# Minibinder substitutions against bacterial YHS

Target, YHS: MSIKKIVFGLIASVFFSAAANAGSADHSAPAVQGYDVVSYHIEKRPAKGNGHYVATHNGATYLFSSEENLSEFKKSPEKYAPAYNGYCAFGVSVGKKFIGDPEVWRIVEGKLYLNLDANIQSEWLKDVPGKIKEADKNWKRIASKSPESL

Starting binder: SLTPEEVWERSQKTADRLRAEFSKGDTKNSREALKLVSNIEELVAGRADLRRVALYLIVFYDVFLKN

In silico complex, binder last:
Amino acid sequence: MSIKKIVFGLIASVFFSAAANAGSADHSAPAVQGYDVVSYHIEKRPAKGNGHYVATHNGATYLFSSEENLSEFKKSPEKYAPAYNGYCAFGVSVGKKFIGDPEVWRIVEGKLYLNLDANIQSEWLKDVPGKIKEADKNWKRIASKSPESL
Amino acid sequence: SLTPEEVWERSQKTADRLRAEFSKGDTKNSREALKLVSNIEELVAGRADLRRVALYLIVFYDVFLKN
């Protein structure tokens, strides 16, 4: 049996669970696990936010590390909101949702992208434009779907 | 349908097969593939989340097998 068929068979067997989850969380986790989404753009680093500087945008809770970054976010929330709601950009390019790591990031043309981990980011970096094109296309279909259903 | 134990066993066999296949050469491509195989082997050995293993296999396919 070919390697391609073996790999496909295994992938399929992991993802064949019925997506019958009534997903609910009593408290939604903050976006980007509470990291300040402005800090990536302005300070060029991930910074942990705190509960003193909070905003909501599109149903998500964002934390910031300073009043200045909170104020900046409120001026342009769509500028600073992460691509794909903070899901791994490689994952989205292949139609899957995996929570991105706040420490594994890249700004591309003014937009914040996250990856699952450094190993996945290394592969993503081999073709960023192609992966973004596929992820943008897939996101239209999967944005409203739970990770478990994909 | 497979039990979780059977999926872990097949994951190990798949990683073994990938290592064997990409160890036949010594190109930049085969060396990069084997780095990702090592990551898969670690995830399987640690009994990590199966969906995470599957993502790594999807990534491996996309980068090293699709063409």
């Amino acid at each position: 049996m070919s390697i391609k068929k073996i790999v496909f068979g295994l992938i399929a067997s992991v993802f064949f669970s019925a997506a019958a989850n009534a997903g609910s969380a009593d408290h939604s986790a903050p976006a980007v696990q509470g990291y300040d989404v402005v800090s990536y753009h302005i300070e060029k680093r991930p910074a942990k936010g705190n509960g003193h500087y909070v905003a909501t945008h599109n149903g998500a809770t964002y934390l910031f590390s300073s009043e200045e970054n909170l104020s900046e976010f409120k001026k342009s929330p769509e500028k600073y909101a992460p691509a794909y709601n903070g899901y791994c950009a490689f994952g989205v390019s292949v139609g899957k949702k995996f929570i991105g790591d706040p420490e594994v990031w890249r700004i591309v043309e003014g937009k914040l992208y996250l990856n699952l981990d450094a190993n996945i980011q290394s592969e993503w970096l081999k073709d960023v434009p192609g992966k973004i094109k596929e992820a943008d296309k897939n996101w239209k279909r999967i944005a409203s779907k739970s990770p478990e259903s994909l | 349908s497979l039990t979780p134990e059977e999926v872990w066993e097949r994951s190990q066999k798949t990683a073994d097969r990938l290592r064997a296949e990409f160890s036949k050469g010594d190109t930049k491509n085969s060396r990069e593939a084997l780095k990702l195989v090592s990551n898969i082997e670690e995830l399987v050995a640690g009994r990590a989340d199966l969906r995470r293993v599957a993502l790594y296999l999807i990534v491996f396919y996309d980068v090293f097998l699709k063409n």

Every structure and outcome here reflects a computer prediction of the interface rather than a laboratory measurement.

## Helices 1 and 3 of the binder

Trial 1. What does asparagine in place of Tyr56 do in the binder's helix 3?

Result: Computed binding goes down sharply from the start, which remains the running best. Tyr56 hydrogen-bonds to target Asp117 and Asn119 and lies against Ile120. The variant cannot be placed reliably, but asparagine is probably too short to do both jobs.

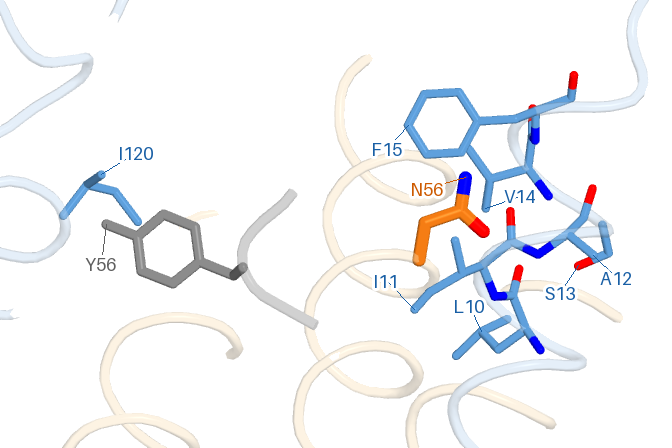
Asparagine (orange) in place of Tyr56 (gray), overlaid on the earlier pose, with target residues (blue) including Leu10, Phe15 and Ile120. In every panel, a dashed line is a polar contact in that particular model; the text goes by what most predictions agree on, which may be fewer bonds.

Trial 2. What about threonine in place of Ser11, isoleucine in place of Glu21 and phenylalanine in place of Asp62?

Result: The set is expected to hurt. The helix 1 substitutions preserve their contacts. In helix 3, position 62 trades a salt bridge to target Lys131 and contact with Phe90 for contact with Val94. The lost charge pair is a plausible cause, though it is not tested alone.

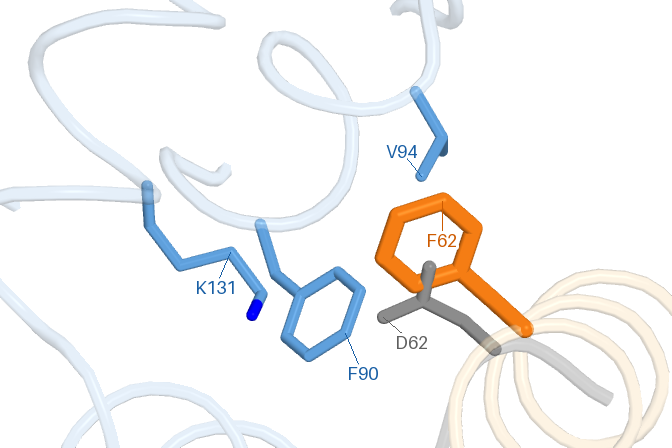
Phenylalanine in place of Asp62, with target Phe90, Val94 and Lys131.

Trial 3. How do histidine in place of Arg52, leucine in place of Ile58 and tryptophan in place of Phe64 fare?

Result: This helix 3 variant is expected to be a much weaker binder, and its position on the target is uncertain. Histidine, shorter and mostly neutral, would struggle to keep Arg52's salt bridge to target Asp117, but any of the substitutions could contribute.

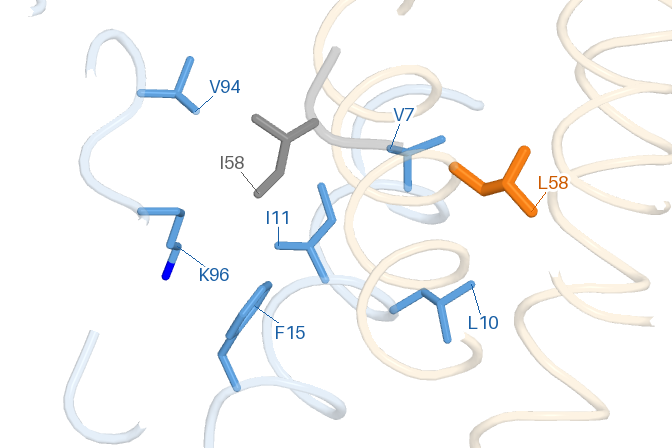
Leucine in place of Ile58, overlaid on the earlier pose, with target Ile11, Phe15, Val94 and Lys96.

Trial 4. What happens with lysine in place of Leu18 in helix 1?

Result: Computed binding falls steeply, leaving no dependable model of the complex. Leu18 nestles against target Ile3 and Val7, a nonpolar patch that probably accommodates a charge poorly.

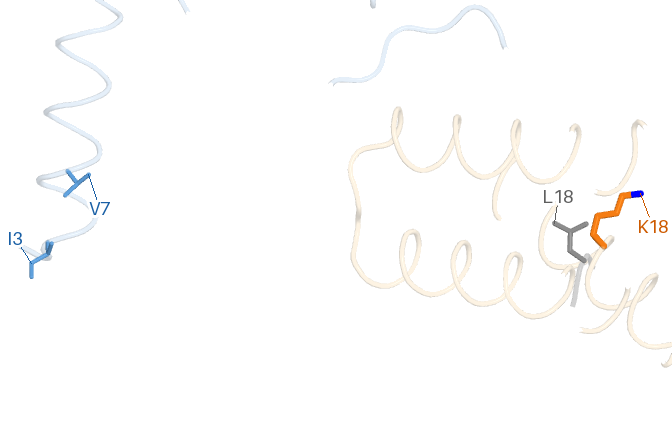
Lysine in place of Leu18, with target Ile3 and Val7.

Trial 5. What does leucine in place of Tyr56 do?

Result: It is expected to hurt greatly. Leucine still touches target Ile120 but loses the hydrogen bonds and packing with Asp117 and Asn119. Nonpolar bulk alone seems insufficient without tyrosine's reach and hydroxyl.

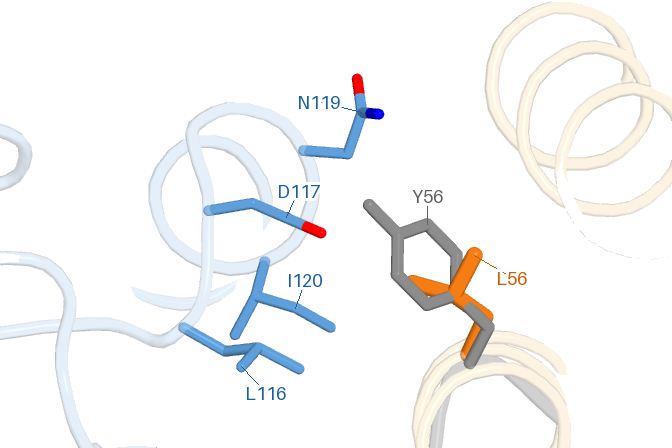
Leucine in place of Tyr56, with target Leu116, Asp117, Asn119 and Ile120.

Trial 6. How does lysine in place of Arg51 in helix 3 compare?

Result: Computed binding is about the same. Lysine stays against target Phe98, giving up Phe15 and a hydrogen bond to the Pro147 backbone. Another long, positive side chain apparently suffices, though the running best keeps arginine.

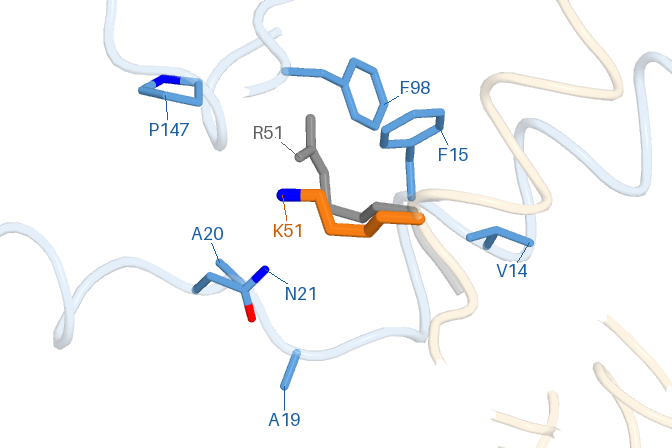
Lysine in place of Arg51, with target Phe15, Phe98 and Pro147.

Trial 7. What follows from lysine in place of Leu18, threonine in place of Arg52 and valine in place of Leu65?

Result: A much weaker binder is expected, with no trustworthy placement. In the running best, Arg52 pairs with target Asp117 and Leu65 contacts target Lys4. Lys18 alone already causes a large predicted drop, so the other substitutions cannot be judged.

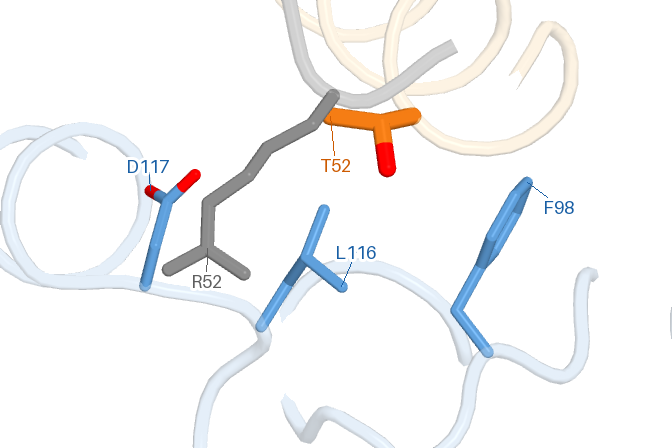
Threonine in place of Arg52, with target Phe98, Leu116 and Asp117.

## Helix 2 and its neighbors

Trial 8. What does glutamine in place of Ser30 do in helix 2?

Result: Computed binding goes up, and this variant becomes the running best. Neither residue makes lasting contact with the target, so contacts do not explain the gain. Glutamine's greater preference for helices may steady the binder.

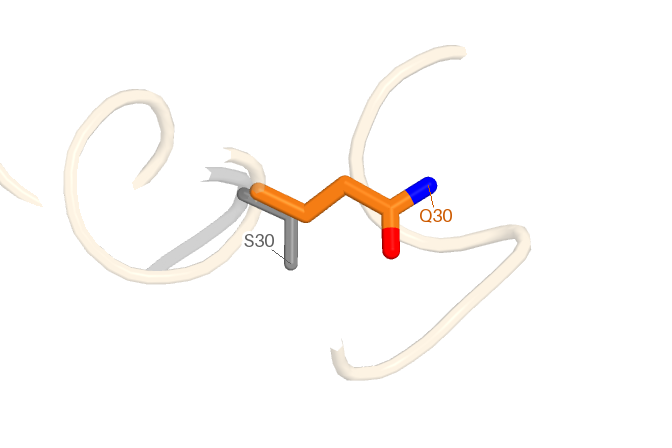
Glutamine in place of Ser30, with no target residue near enough to show.

Trial 9. What about serine in place of Val7, isoleucine in place of Glu32 and leucine in place of Ile58?

Result: Together they are expected to hurt badly. Position 32 loses its salt bridge to target Lys126, position 58 keeps its partners, and position 7 only grazes the target either way. The missing charge may matter, or serine may destabilize helix 1.

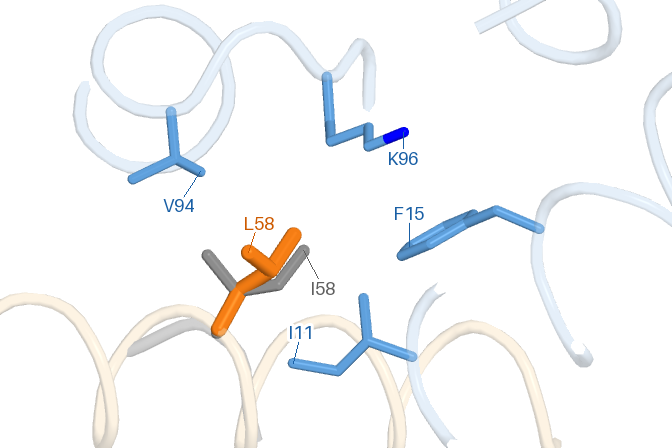
Leucine in place of Ile58, with target Ile11, Phe15, Val94 and Lys96.

Trial 10. How does glutamate in place of Asn39 in helix 2 fare?

Result: Computed binding holds roughly level, and Asn39 stays. Glutamate keeps the contact with target Asn119 and adds a hydrogen bond, which may merely repay the cost of shedding water.

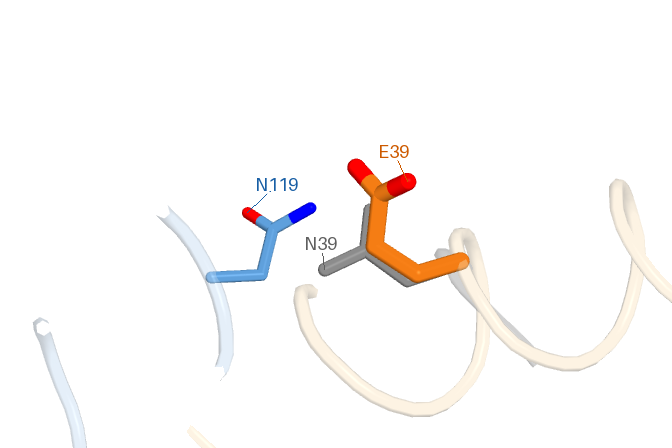
Glutamate in place of Asn39, with target Asn119.

## The center of the interface and its flanks

Trial 11. What happens with phenylalanine in place of Leu55 in helix 3?

Result: It is expected to help, and joins Gln30 in the running best. The ring retains leucine's contacts with target Phe98 and Leu116 and also reaches Cys88, Phe90, Gly91 and Ile120. It appears to fill a largely nonpolar pocket more completely.

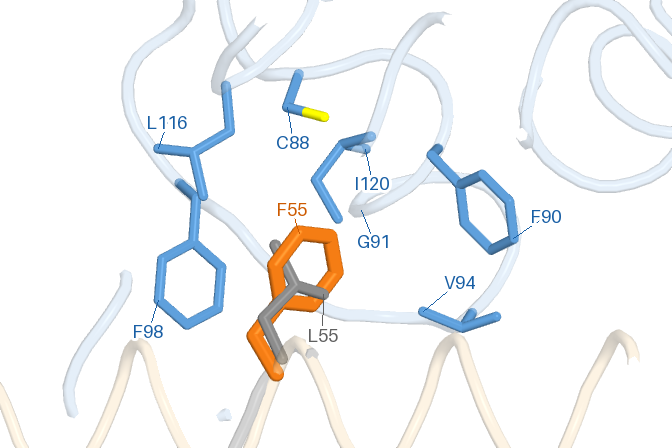
Phenylalanine in place of Leu55, with target Cys88, Phe90, Gly91, Phe98, Leu116 and Ile120.

Trial 12. How do asparagine in place of Val7, tryptophan in place of Tyr61 and glycine in place of Asp62 compare?

Result: Computed binding drops heavily, and the bound arrangement is unclear. Tyr61 normally rests on target Lys4 and Phe8, where tryptophan may fit poorly. Glycine cannot pair with target Lys131 and may loosen helix 3. The effects cannot be separated.

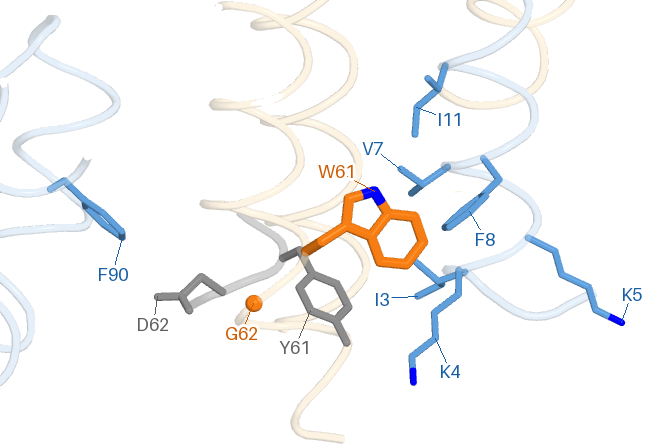
Tryptophan in place of Tyr61 and glycine in place of Asp62, with target Lys4, Phe8 and Phe90.

Trial 13. What does aspartate in place of Glu32 do?

Result: Little change is expected, so the running best stands. The shorter acid still forms the salt bridge to target Lys126, suggesting that charge matters more than length here.

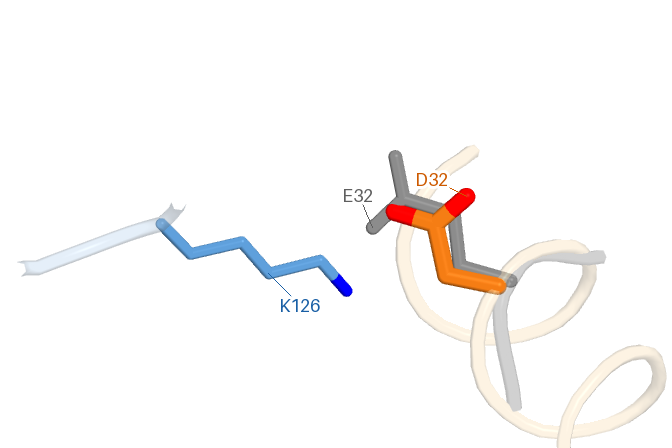
Aspartate in place of Glu32, with target Lys126.

Trial 14. What about tyrosine in place of Val63 in helix 3?

Result: This is expected to be a far weaker binder. Tyrosine keeps target Phe90, reaches Glu123, Lys126 and Lys131, and hydrogen-bonds to the Glu123 backbone. Meanwhile, binder Tyr61 loses target Phe8, and binder Asp62 loses target Phe90. Despite its added contacts, the ring may crowd charged groups and displace its neighbors.

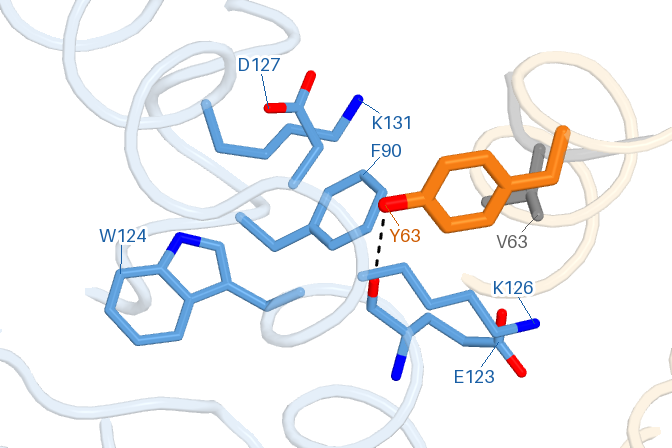
Tyrosine in place of Val63, with target Phe90, Glu123, Lys126 and Lys131.

## Along the target's N-terminal helix

Trial 15. How does leucine in place of Arg10 in helix 1 fare?

Result: Computed binding hardly moves, and Arg10 is retained. Leucine settles against target Leu10, which arginine only brushes, but this closer contact seems to add little.

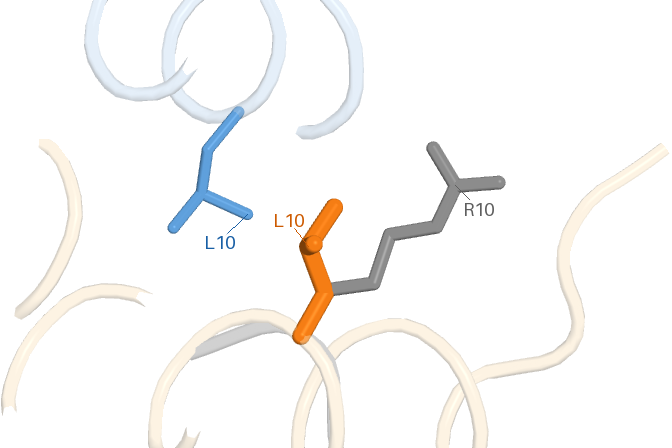
Leucine in place of binder Arg10, with target Leu10.

Trial 16. What follows from aspartate in place of Glu32, proline in place of Leu50 and leucine in place of Ile58?

Result: A stronger binder is expected, and all three enter the running best. Asp32 keeps the salt bridge to target Lys126, and position 50 still only skims target Val14. Leu58 holds target Ile11, Val94 and Lys96 but loses Phe15, while helix 1 gains some contacts and loses others. None of this clearly explains the gain. Proline may suit the beginning of helix 3, but it is not tested alone.

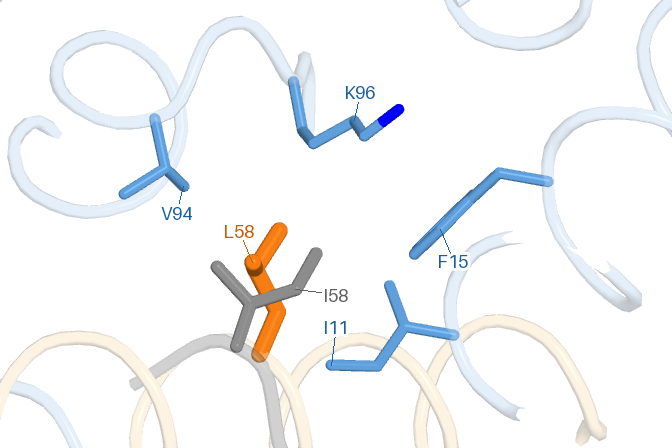
Leucine in place of Ile58, with target Ile11, Phe15, Val94 and Lys96.

Trial 17. What does asparagine in place of Leu2 do in the binder's opening loop?

Result: Computed binding is essentially unchanged, and Leu2 stays. Position 2 largely lets go of target Ser13, while binder Arg10 gains a hydrogen bond to it, perhaps compensating.

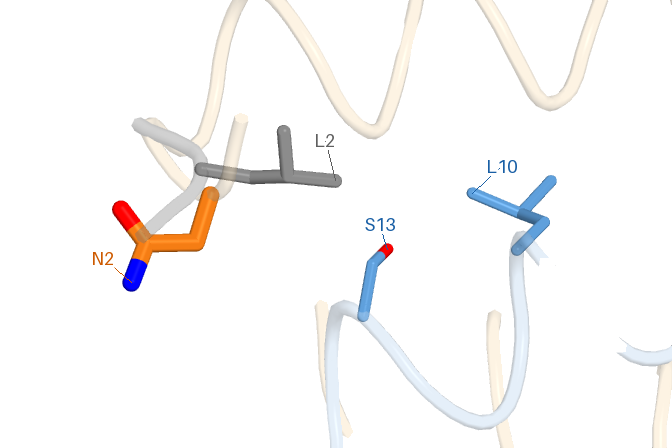
Asparagine in place of Leu2, with target Leu10 and Ser13.

## The whole interface

The overall best comes from trial 16 and carries Gln30, Asp32, Pro50, Phe55 and Leu58. It is expected to be a much stronger binder than the start.

Final binder: SLTPEEVWERSQKTADRLRAEFSKGDTKNQRDALKLVSNIEELVAGRADPRRVAFYLLVFYDVFLKN

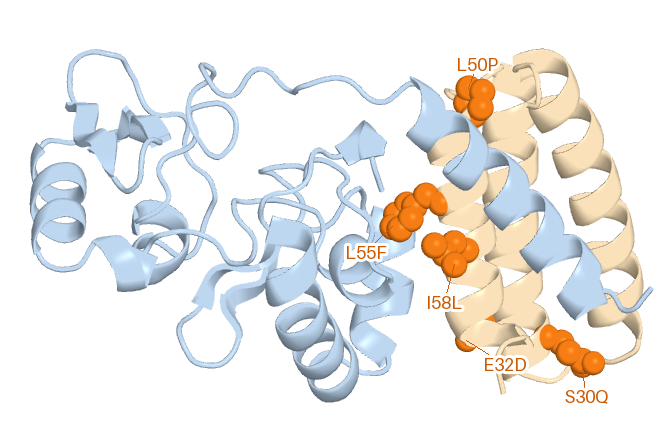
The final complex, with the target pale blue, the binder pale orange and side chains that differ from the start as orange spheres.

The predictions favor an interface carried by binder helix 3. Phenylalanine suits the nonpolar pocket at position 55, tyrosine at 56 reaches target Asp117 and Asn119, and compact valine suits 63. Position 51 accepts arginine or lysine. Nonpolar side chains at 18, 57 and 58, together with Tyr61, cover the target's N-terminal helix.

Around that core, the favored designs keep acids at 32 and 62, facing target Lys126 and Lys131, and arginine at 52, facing target Asp117, although these pairs are only removed alongside other substitutions. Glutamine is favored at 30, away from the interface. The clearest things to avoid are lysine at 18, asparagine or leucine at 56, and tyrosine's bulk at 63.